The target is 3-hydroxyacyl-ACP dehydratase from Bacteroidales.

Target sequence: MLLNSYFEITNKVATDDGFRYSVKLNPDHEVYKGHFPGMPVCPGVCSTQMIRECIQEATGVKLLISELKQVKFSSLITPNENPNLDIVFSLSDEGDSYKTKCTIESGDTTFLTLKGELKKMQ

Starting nanobody, numbered sequentially along its chain: QVQLQESGGGLVQAGGSLRLSCAASGSISRNDVLGWYRQAPGKQRELVAVIVLRLLQYADSVKGRFTISRDNAKNTVYLQMDSLRPEDTAVYYCNAKKRLKSPDGYWGQGTQVTVSS

Folding the sequences together gives this model.
């Protein structure tokens, strides 16, 4: 679990199309010792897990990523330069899963765009 | 088709409490965006509180004093209003949107809340 170790949620709002979760990265997280010494860069798998954990917080449902239809990494996320991010997502409840469209952004910069599906685990 | 009916308004002294209820005649889902709005005389309707899934959102003027909640089994949304002030005087409306993208939704007819000093 990355929440409250890798990142923290600092704000949550409903939007017209979904949700906006503001998060703050921890640039001292141990993952950056290996990724990369002297220059922390958010690993892509941590970004997708952070998205999953924010959606779990919003829904109160344990979720697993069951499908990634599209993942576009537009820019590297460097936690020292961009510690404050917005995770913007929409959800469509399919019964056994949620379909989602999500971006990770800061100001006018988009770092990641994702379309996928998350299976409900109970 | 959803119809909404507010109740629980009335006259209360400053510092008092009221609980508003909004009963829905149709099915409402935990994924629906449910909210309370208010309109004071001569002012625009303003958002008071919203609930969607686990997210609760409040206007700054009511944070810490008002609590929105829902009972899905009863098809009802509530607004608990504590520490009421004269500036809370308004007609309170509940609203339900069937989808997060809907620009409109269903509105109740409103219930008057009057807070006297």
């Amino acid at each position: 679990m990355l929440l409250n170790s890798y990142f923290e949620i600092t704000n949550k709002v409903a939007t017209d199309d979904g949700f906006r979760y503001s998060v703050k990265l921890n640039p001292d997280h141990e993952v950056y010792k290996g990724h990369f010494p002297g220059m922390p860069v958010c690993p892509g798998v941590c970004s997708t897990q952070m998205i999953r954990e924010c959606i779990q917080e919003a829904t109160g449902v344990k979720l697993l990523i069951s499908e990634l239809k599209q993942v576009k990494f537009s820019s590297l996320i460097t936690p020292n330069e961009n510690p404050n991010l917005d995770i913007v997502f929409s959800l469509s409840d399919e019964g056994d899963s949620y379909k989602t469209k999500c971006t990770i952004e800061s100001g006018d910069t988009t770092f990641l765009t994702l379309k996928g599906e998350l299976k409900k685990m109970q | 088709q959803v119809q909404l009916q507010e109740s629980g308004g009335g006259l209360v002294q400053a510092g008092g409490s009221l609980r508003l209820s909004c009963a829905a005649s149709g099915s409402i889902s935990r994924n629906d965006v449910l909210g309370w709005y208010r309109q004071a005389p001569g002012k625009q309707r303003e958002l008071v509180a919203v609930i969607v899934l686990r997210l609760l959102q409040y206007a700054d003027s009511v944070k810490g004093r008002f609590t929105i909640s829902r009972d899905n089994a009863k098809n009802t949304v509530y607004l608990q209003m504590d520490s009421l002030r004269p500036e809370d005087t308004a007609v309170y409306y509940c609203n339900a949107k069937k989808r997060l993208k809907s620009p409109d939704g269903y509105w109740g007819q409103g219930t008057q809340v009057t807070v006297s000093s």

Every structure and binding outcome here comes from computation, not measurement.

Q: In the first trial, what happens when the binder changes Leu53 to Phe and Leu55 to Tyr?

A: The design ranks far worse than the start. In CDR2, Leu53 rests against target Phe19 and Thr59, and Leu55 against target Lys12, Val13, Ala14 and Phe19. The variant cannot be placed reliably; the rings may be too bulky, but their effects cannot be separated.

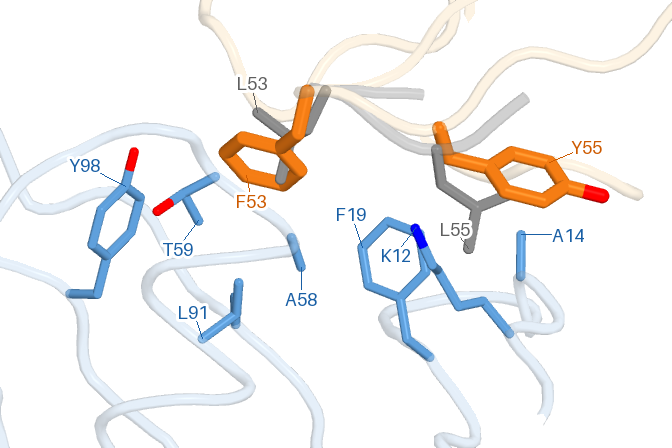
Leu53 to Phe and Leu55 to Tyr near target Phe19, with old side chains gray, new ones orange and target residues blue. Each close-up shows one of several predicted models, with close polar atoms joined by dashes; a bond that most other predictions lack is treated as absent in the text.

Q: How does the starting binder respond to Leu53 to Tyr with Gln57 to Thr?

A: It ranks far worse. Besides altering the contact with target Phe19, the pair replaces a CDR2 glutamine that touches target Val13 and hydrogen-bonds to the Ala14 backbone. No dependable structure shows what the replacements do.

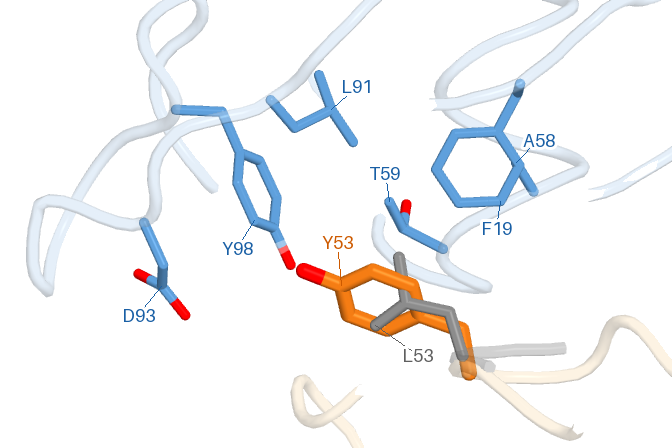
Leu53 to Tyr near target Phe19, Thr59 and Tyr98.

Q: What about binder Val52 to Ala?

A: This CDR2 change is predicted to be deleterious. Valine lies against target Phe19, and removing two methyl groups may weaken that nonpolar contact here, though the variant's placement is uncertain.

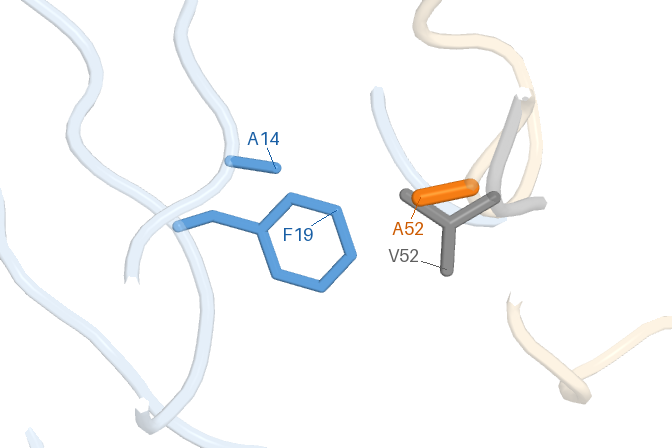
Val52 to Ala beside target Ala14 and Phe19.

Q: How do binder Val52 to Ile and Leu53 to Phe fare together?

A: They rank far worse than the start. Both original residues meet target Phe19, so enlarging them could crowd its ring. Without a trustworthy model of the complex, that remains an inference.

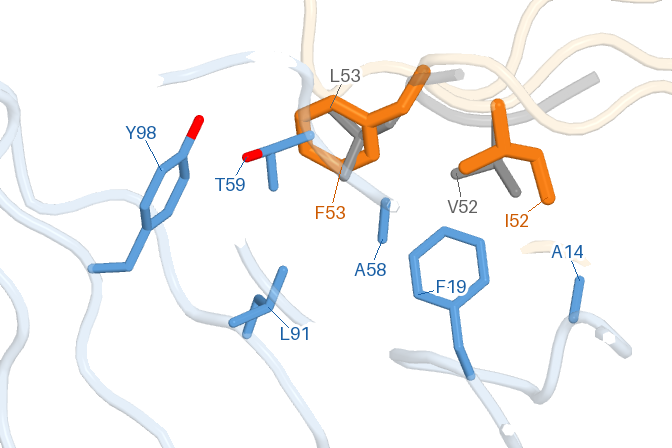
Val52 to Ile and Leu53 to Phe around target Phe19.

Q: What does binder Gln57 to Thr do alone?

A: It ranks worse, so the start remains the current lead. Threonine keeps the hydrogen bond to the target's Ala14 backbone but loses contact with Val13. Binder Leu55 also trades target Lys12 for Tyr21 and Ala58, suggesting that the loop sits differently.

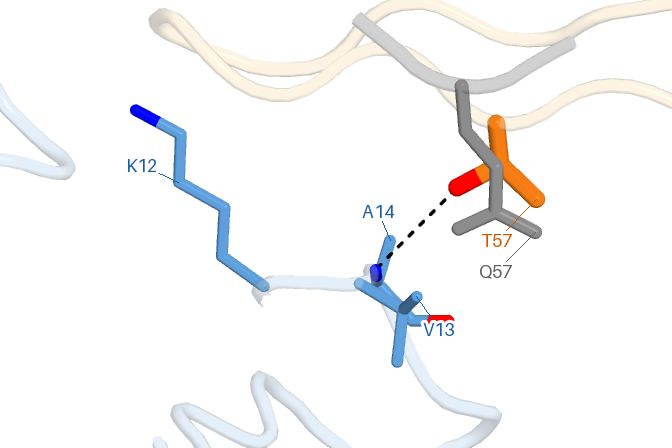
Gln57 to Thr beside target Lys12, Val13 and Ala14.

Q: In the binder's CDR3, what follows from Arg99 to Ser?

A: The prediction is deleterious. Arginine has no consistent partner in the starting design, while serine grazes target Asp16 and binder Leu100 gains contact with target Thr15. These contacts do not explain the decline, though losing a positive charge near target Asp16 and Asp17 may matter.

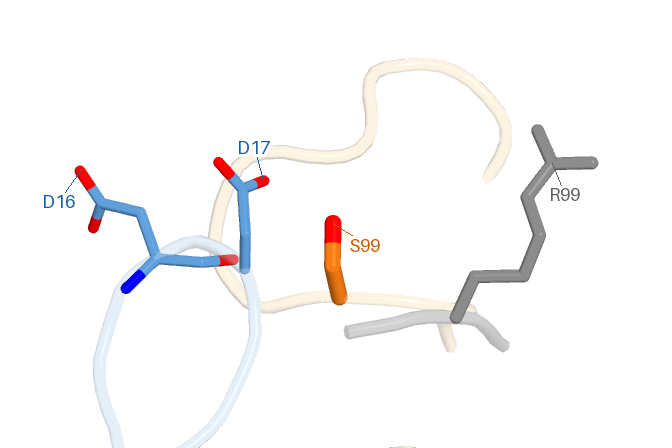
Arg99 to Ser near target Asp16 and Asp17.

Q: How does binder Leu55 to Val compare?

A: It ranks better and becomes the current lead. Valine keeps target Lys12, Val13 and Phe19, gives up Ala14, and adds Tyr21 and Ala58. In CDR3, binder Arg99 gains a salt bridge to target Asp16, while binder Leu100 meets target Thr15 and forms a backbone hydrogen bond with Asp16. The shorter side chain may let both loops settle closer.

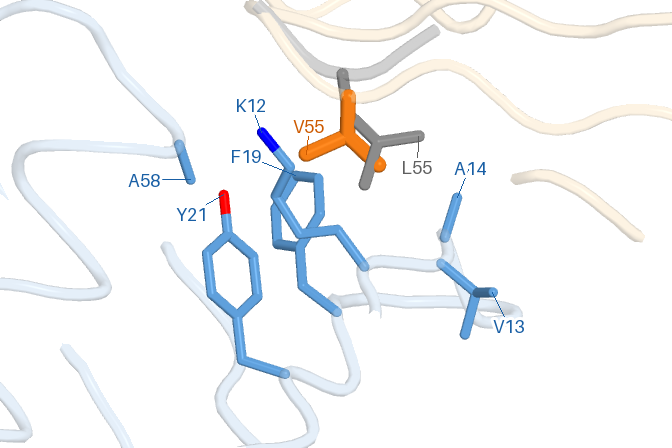
Leu55 to Val among target Lys12, Phe19, Tyr21 and Ala58.

Q: With Val55 in place, what does binder Leu53 to Tyr do?

A: The design ranks worse. Tyrosine retains the contacts with target Phe19 and Thr59 and reaches Tyr98, but binder Asn31 in CDR1 loses its hydrogen bond to target Asp93. Accommodating the ring may disturb that neighboring interaction.

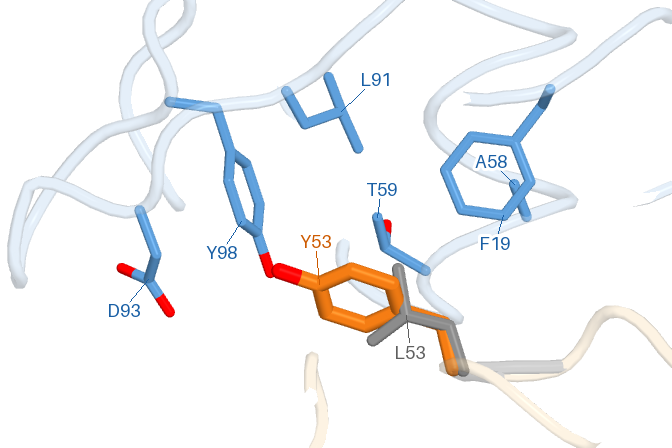
Leu53 to Tyr near target Phe19, Asp93 and Tyr98.

Q: What is the effect of binder Lys101 to Gly?

A: This CDR3 change is predicted to be beneficial and is carried forward. Lysine leans on target Asp16 and makes a hydrogen bond with it; glycine bonds to it backbone to backbone. Glycine's flexibility may suit that pairing, although binder Arg99 loses its salt bridge to the same aspartate.

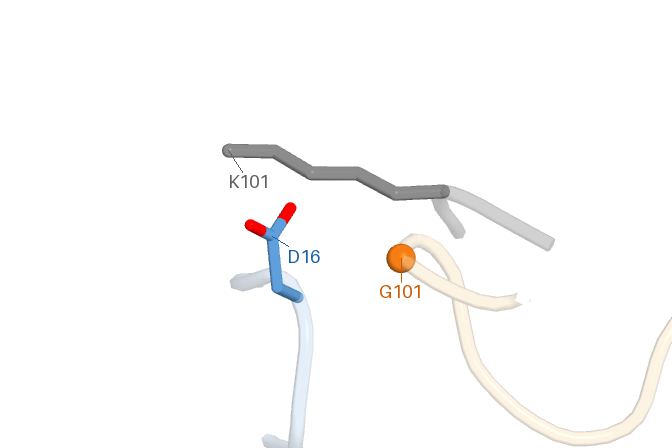
Lys101 to Gly beside target Asp16.

Q: How does Val52 to Ala fare in a binder carrying Val55 and Gly101?

A: Here it ranks better and joins the current lead. Alanine still touches target Phe19, and binder Arg54 gains a hydrogen bond to the backbone of target Glu57. The same change ranks worse in the starting design, so the intervening changes probably alter how much bulk fits here.

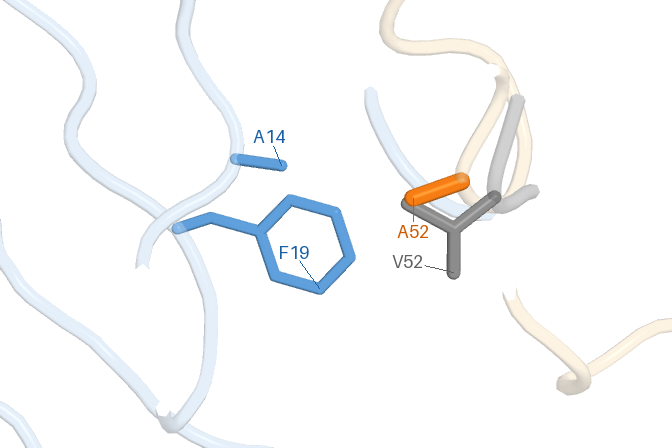
Val52 to Ala next to target Ala14 and Phe19.

Q: What happens with binder Arg54 to Leu, in CDR2?

A: It ranks far worse. Arginine forms a salt bridge and a hydrogen bond with target Glu57, pairs backbones with Ala58, and lies against Ala58 and Thr59. The variant is modelled in a different position, its leucine meeting target Gly44, Val71 and Phe73 and hydrogen-bonding to Thr48. Losing the polar anchor may destabilize the original arrangement in this background.

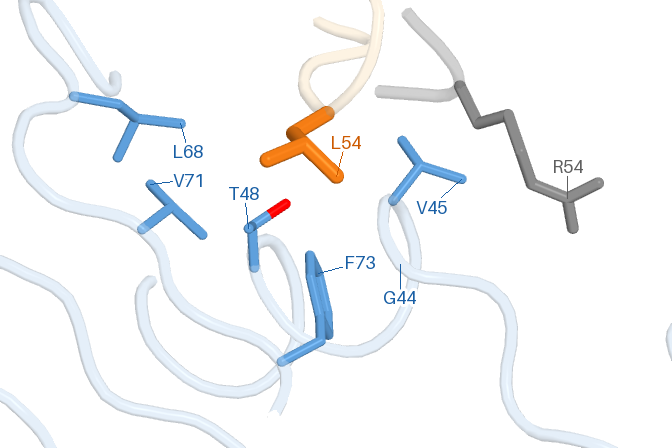
Arg54 to Leu near target Gly44, Thr48, Val71 and Phe73, with the earlier binder overlaid on the variant's pose.

Q: With Ala52 next door, how does binder Leu53 to Tyr do?

A: It is predicted to be strongly deleterious. Leucine fits against target Phe19, Ala58 and Thr59, whereas the tyrosine variant has no reliable placement. A smaller neighbor apparently does not make the ring acceptable.

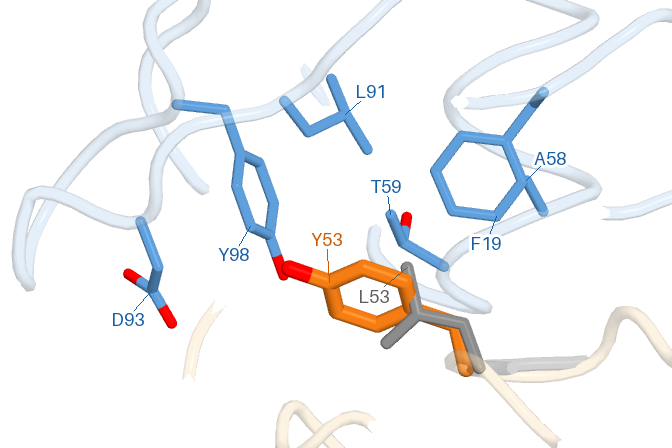
Leu53 to Tyr near target Phe19, Ala58 and Thr59.

Q: What if binder Arg54 to Leu and Gln57 to Thr come together?

A: The pair ranks better and is kept. Leu54 gives up the bonds to target Glu57 but preserves the backbone pairing with Ala58 and the packing against Ala58 and Thr59. Thr57, like glutamine, holds target Val13 and the Ala14 backbone. Binder Val55 gains contact with target Ala58, while binder Asn31 loses a hydrogen bond to target Tyr98.

Each change ranks worse alone, although the single Thr57 trial uses the starting design. Neither can take sole credit, and the contacts leave the gain largely unexplained.

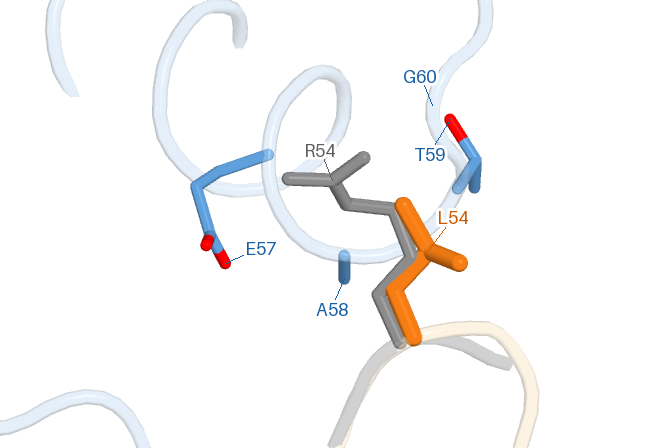
Arg54 to Leu beside target Glu57, Ala58 and Thr59.

Q: How does the current lead respond to Leu100 to Asp in CDR3?

A: It ranks far worse. Leucine covers target Ala14 and Thr15, and the variant yields no dependable complex. Aspartate probably sacrifices nonpolar packing while bringing negative charge near target Asp16 and Asp17.

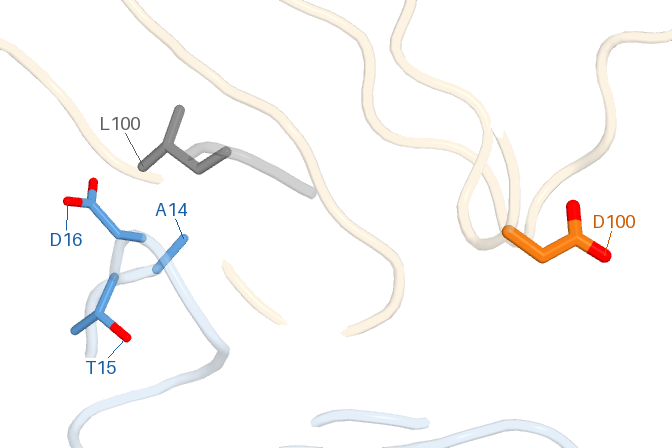
Leu100 to Asp, overlaid on the earlier pose, near target Ala14, Thr15 and Asp16.

Q: What does binder Arg99 to Pro do?

A: A strongly deleterious effect is predicted. In the current lead, arginine forms a salt bridge with target Asp17. Proline removes the charge and constrains the backbone, either of which might explain why the variant cannot be positioned with confidence.

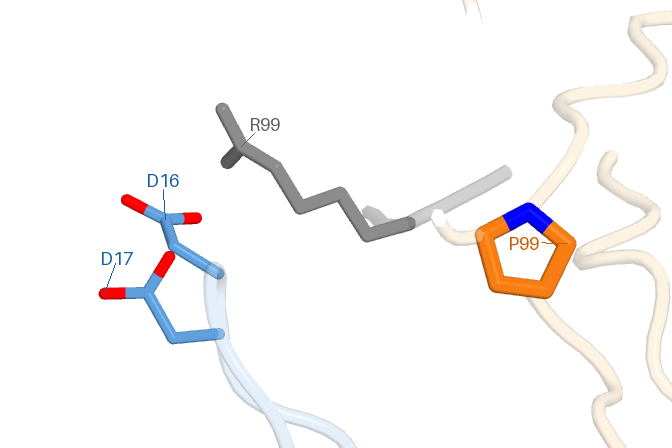
Arg99 to Pro, overlaid on the earlier pose, near target Asp16 and Asp17.

Q: What about binder Leu56 to Ile, in CDR2?

A: The variant ranks worse. Either side chain only brushes target Lys12, so the effect seems indirect, perhaps through branching close to the backbone. Binder Val55 gains target Ala14, and binder Leu100 gains target Gly18 and Phe19. However, binder Arg99 loses its salt bridge to target Asp17, and binder Gly101 its backbone bond to target Asp16.

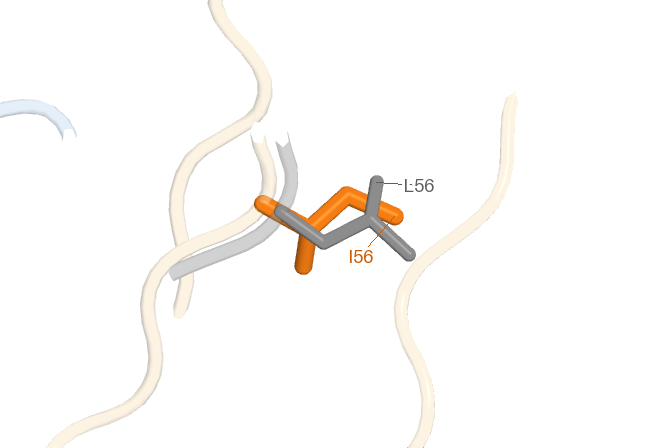
Leu56 to Ile, with no target residue near enough to draw.

The best design combines Val52 to Ala, Arg54 to Leu, Leu55 to Val, Gln57 to Thr and Lys101 to Gly. It ranks far better than the start, and its interface is predicted with confidence.

Final sequence: QVQLQESGGGLVQAGGSLRLSCAASGSISRNDVLGWYRQAPGKQRELVAVIALLVLTYADSVKGRFTISRDNAKNTVYLQMDSLRPEDTAVYYCNAKKRLGSPDGYWGQGTQVTVSS

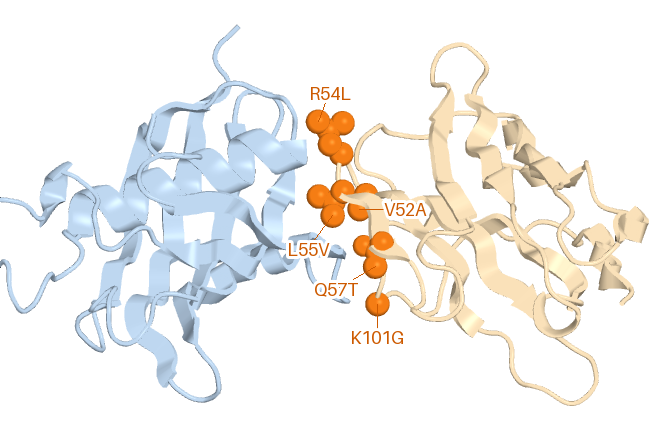
The final complex, with the target pale blue, the binder pale orange and the changed side chains as orange spheres.

For this target, the predictions favor compact, nonpolar CDR2 side chains around target Phe19: Ala52, Leu53 and Val55, with alanine helping only once Val55 and Gly101 are present. Binder Leu54 and Thr57, favored as a pair, hydrogen-bond to the target backbone at Ala58 and Ala14. In CDR1, polar Arg30 bonds to target Thr59 and Tyr98, and Asn31 to target Asp93, though neither position is varied. Along the target's Ala14 to Asp17 stretch, the models prefer a CDR3 with positive Arg99, nonpolar Leu100 and flexible Gly101.

The predictions disfavor aromatic rings at binder position 53, isoleucine at 56, serine or proline at 99, aspartate at 100, and Leu54 without Thr57. Because a change can reverse its predicted effect as other residues change, each is best judged in the design that will carry it.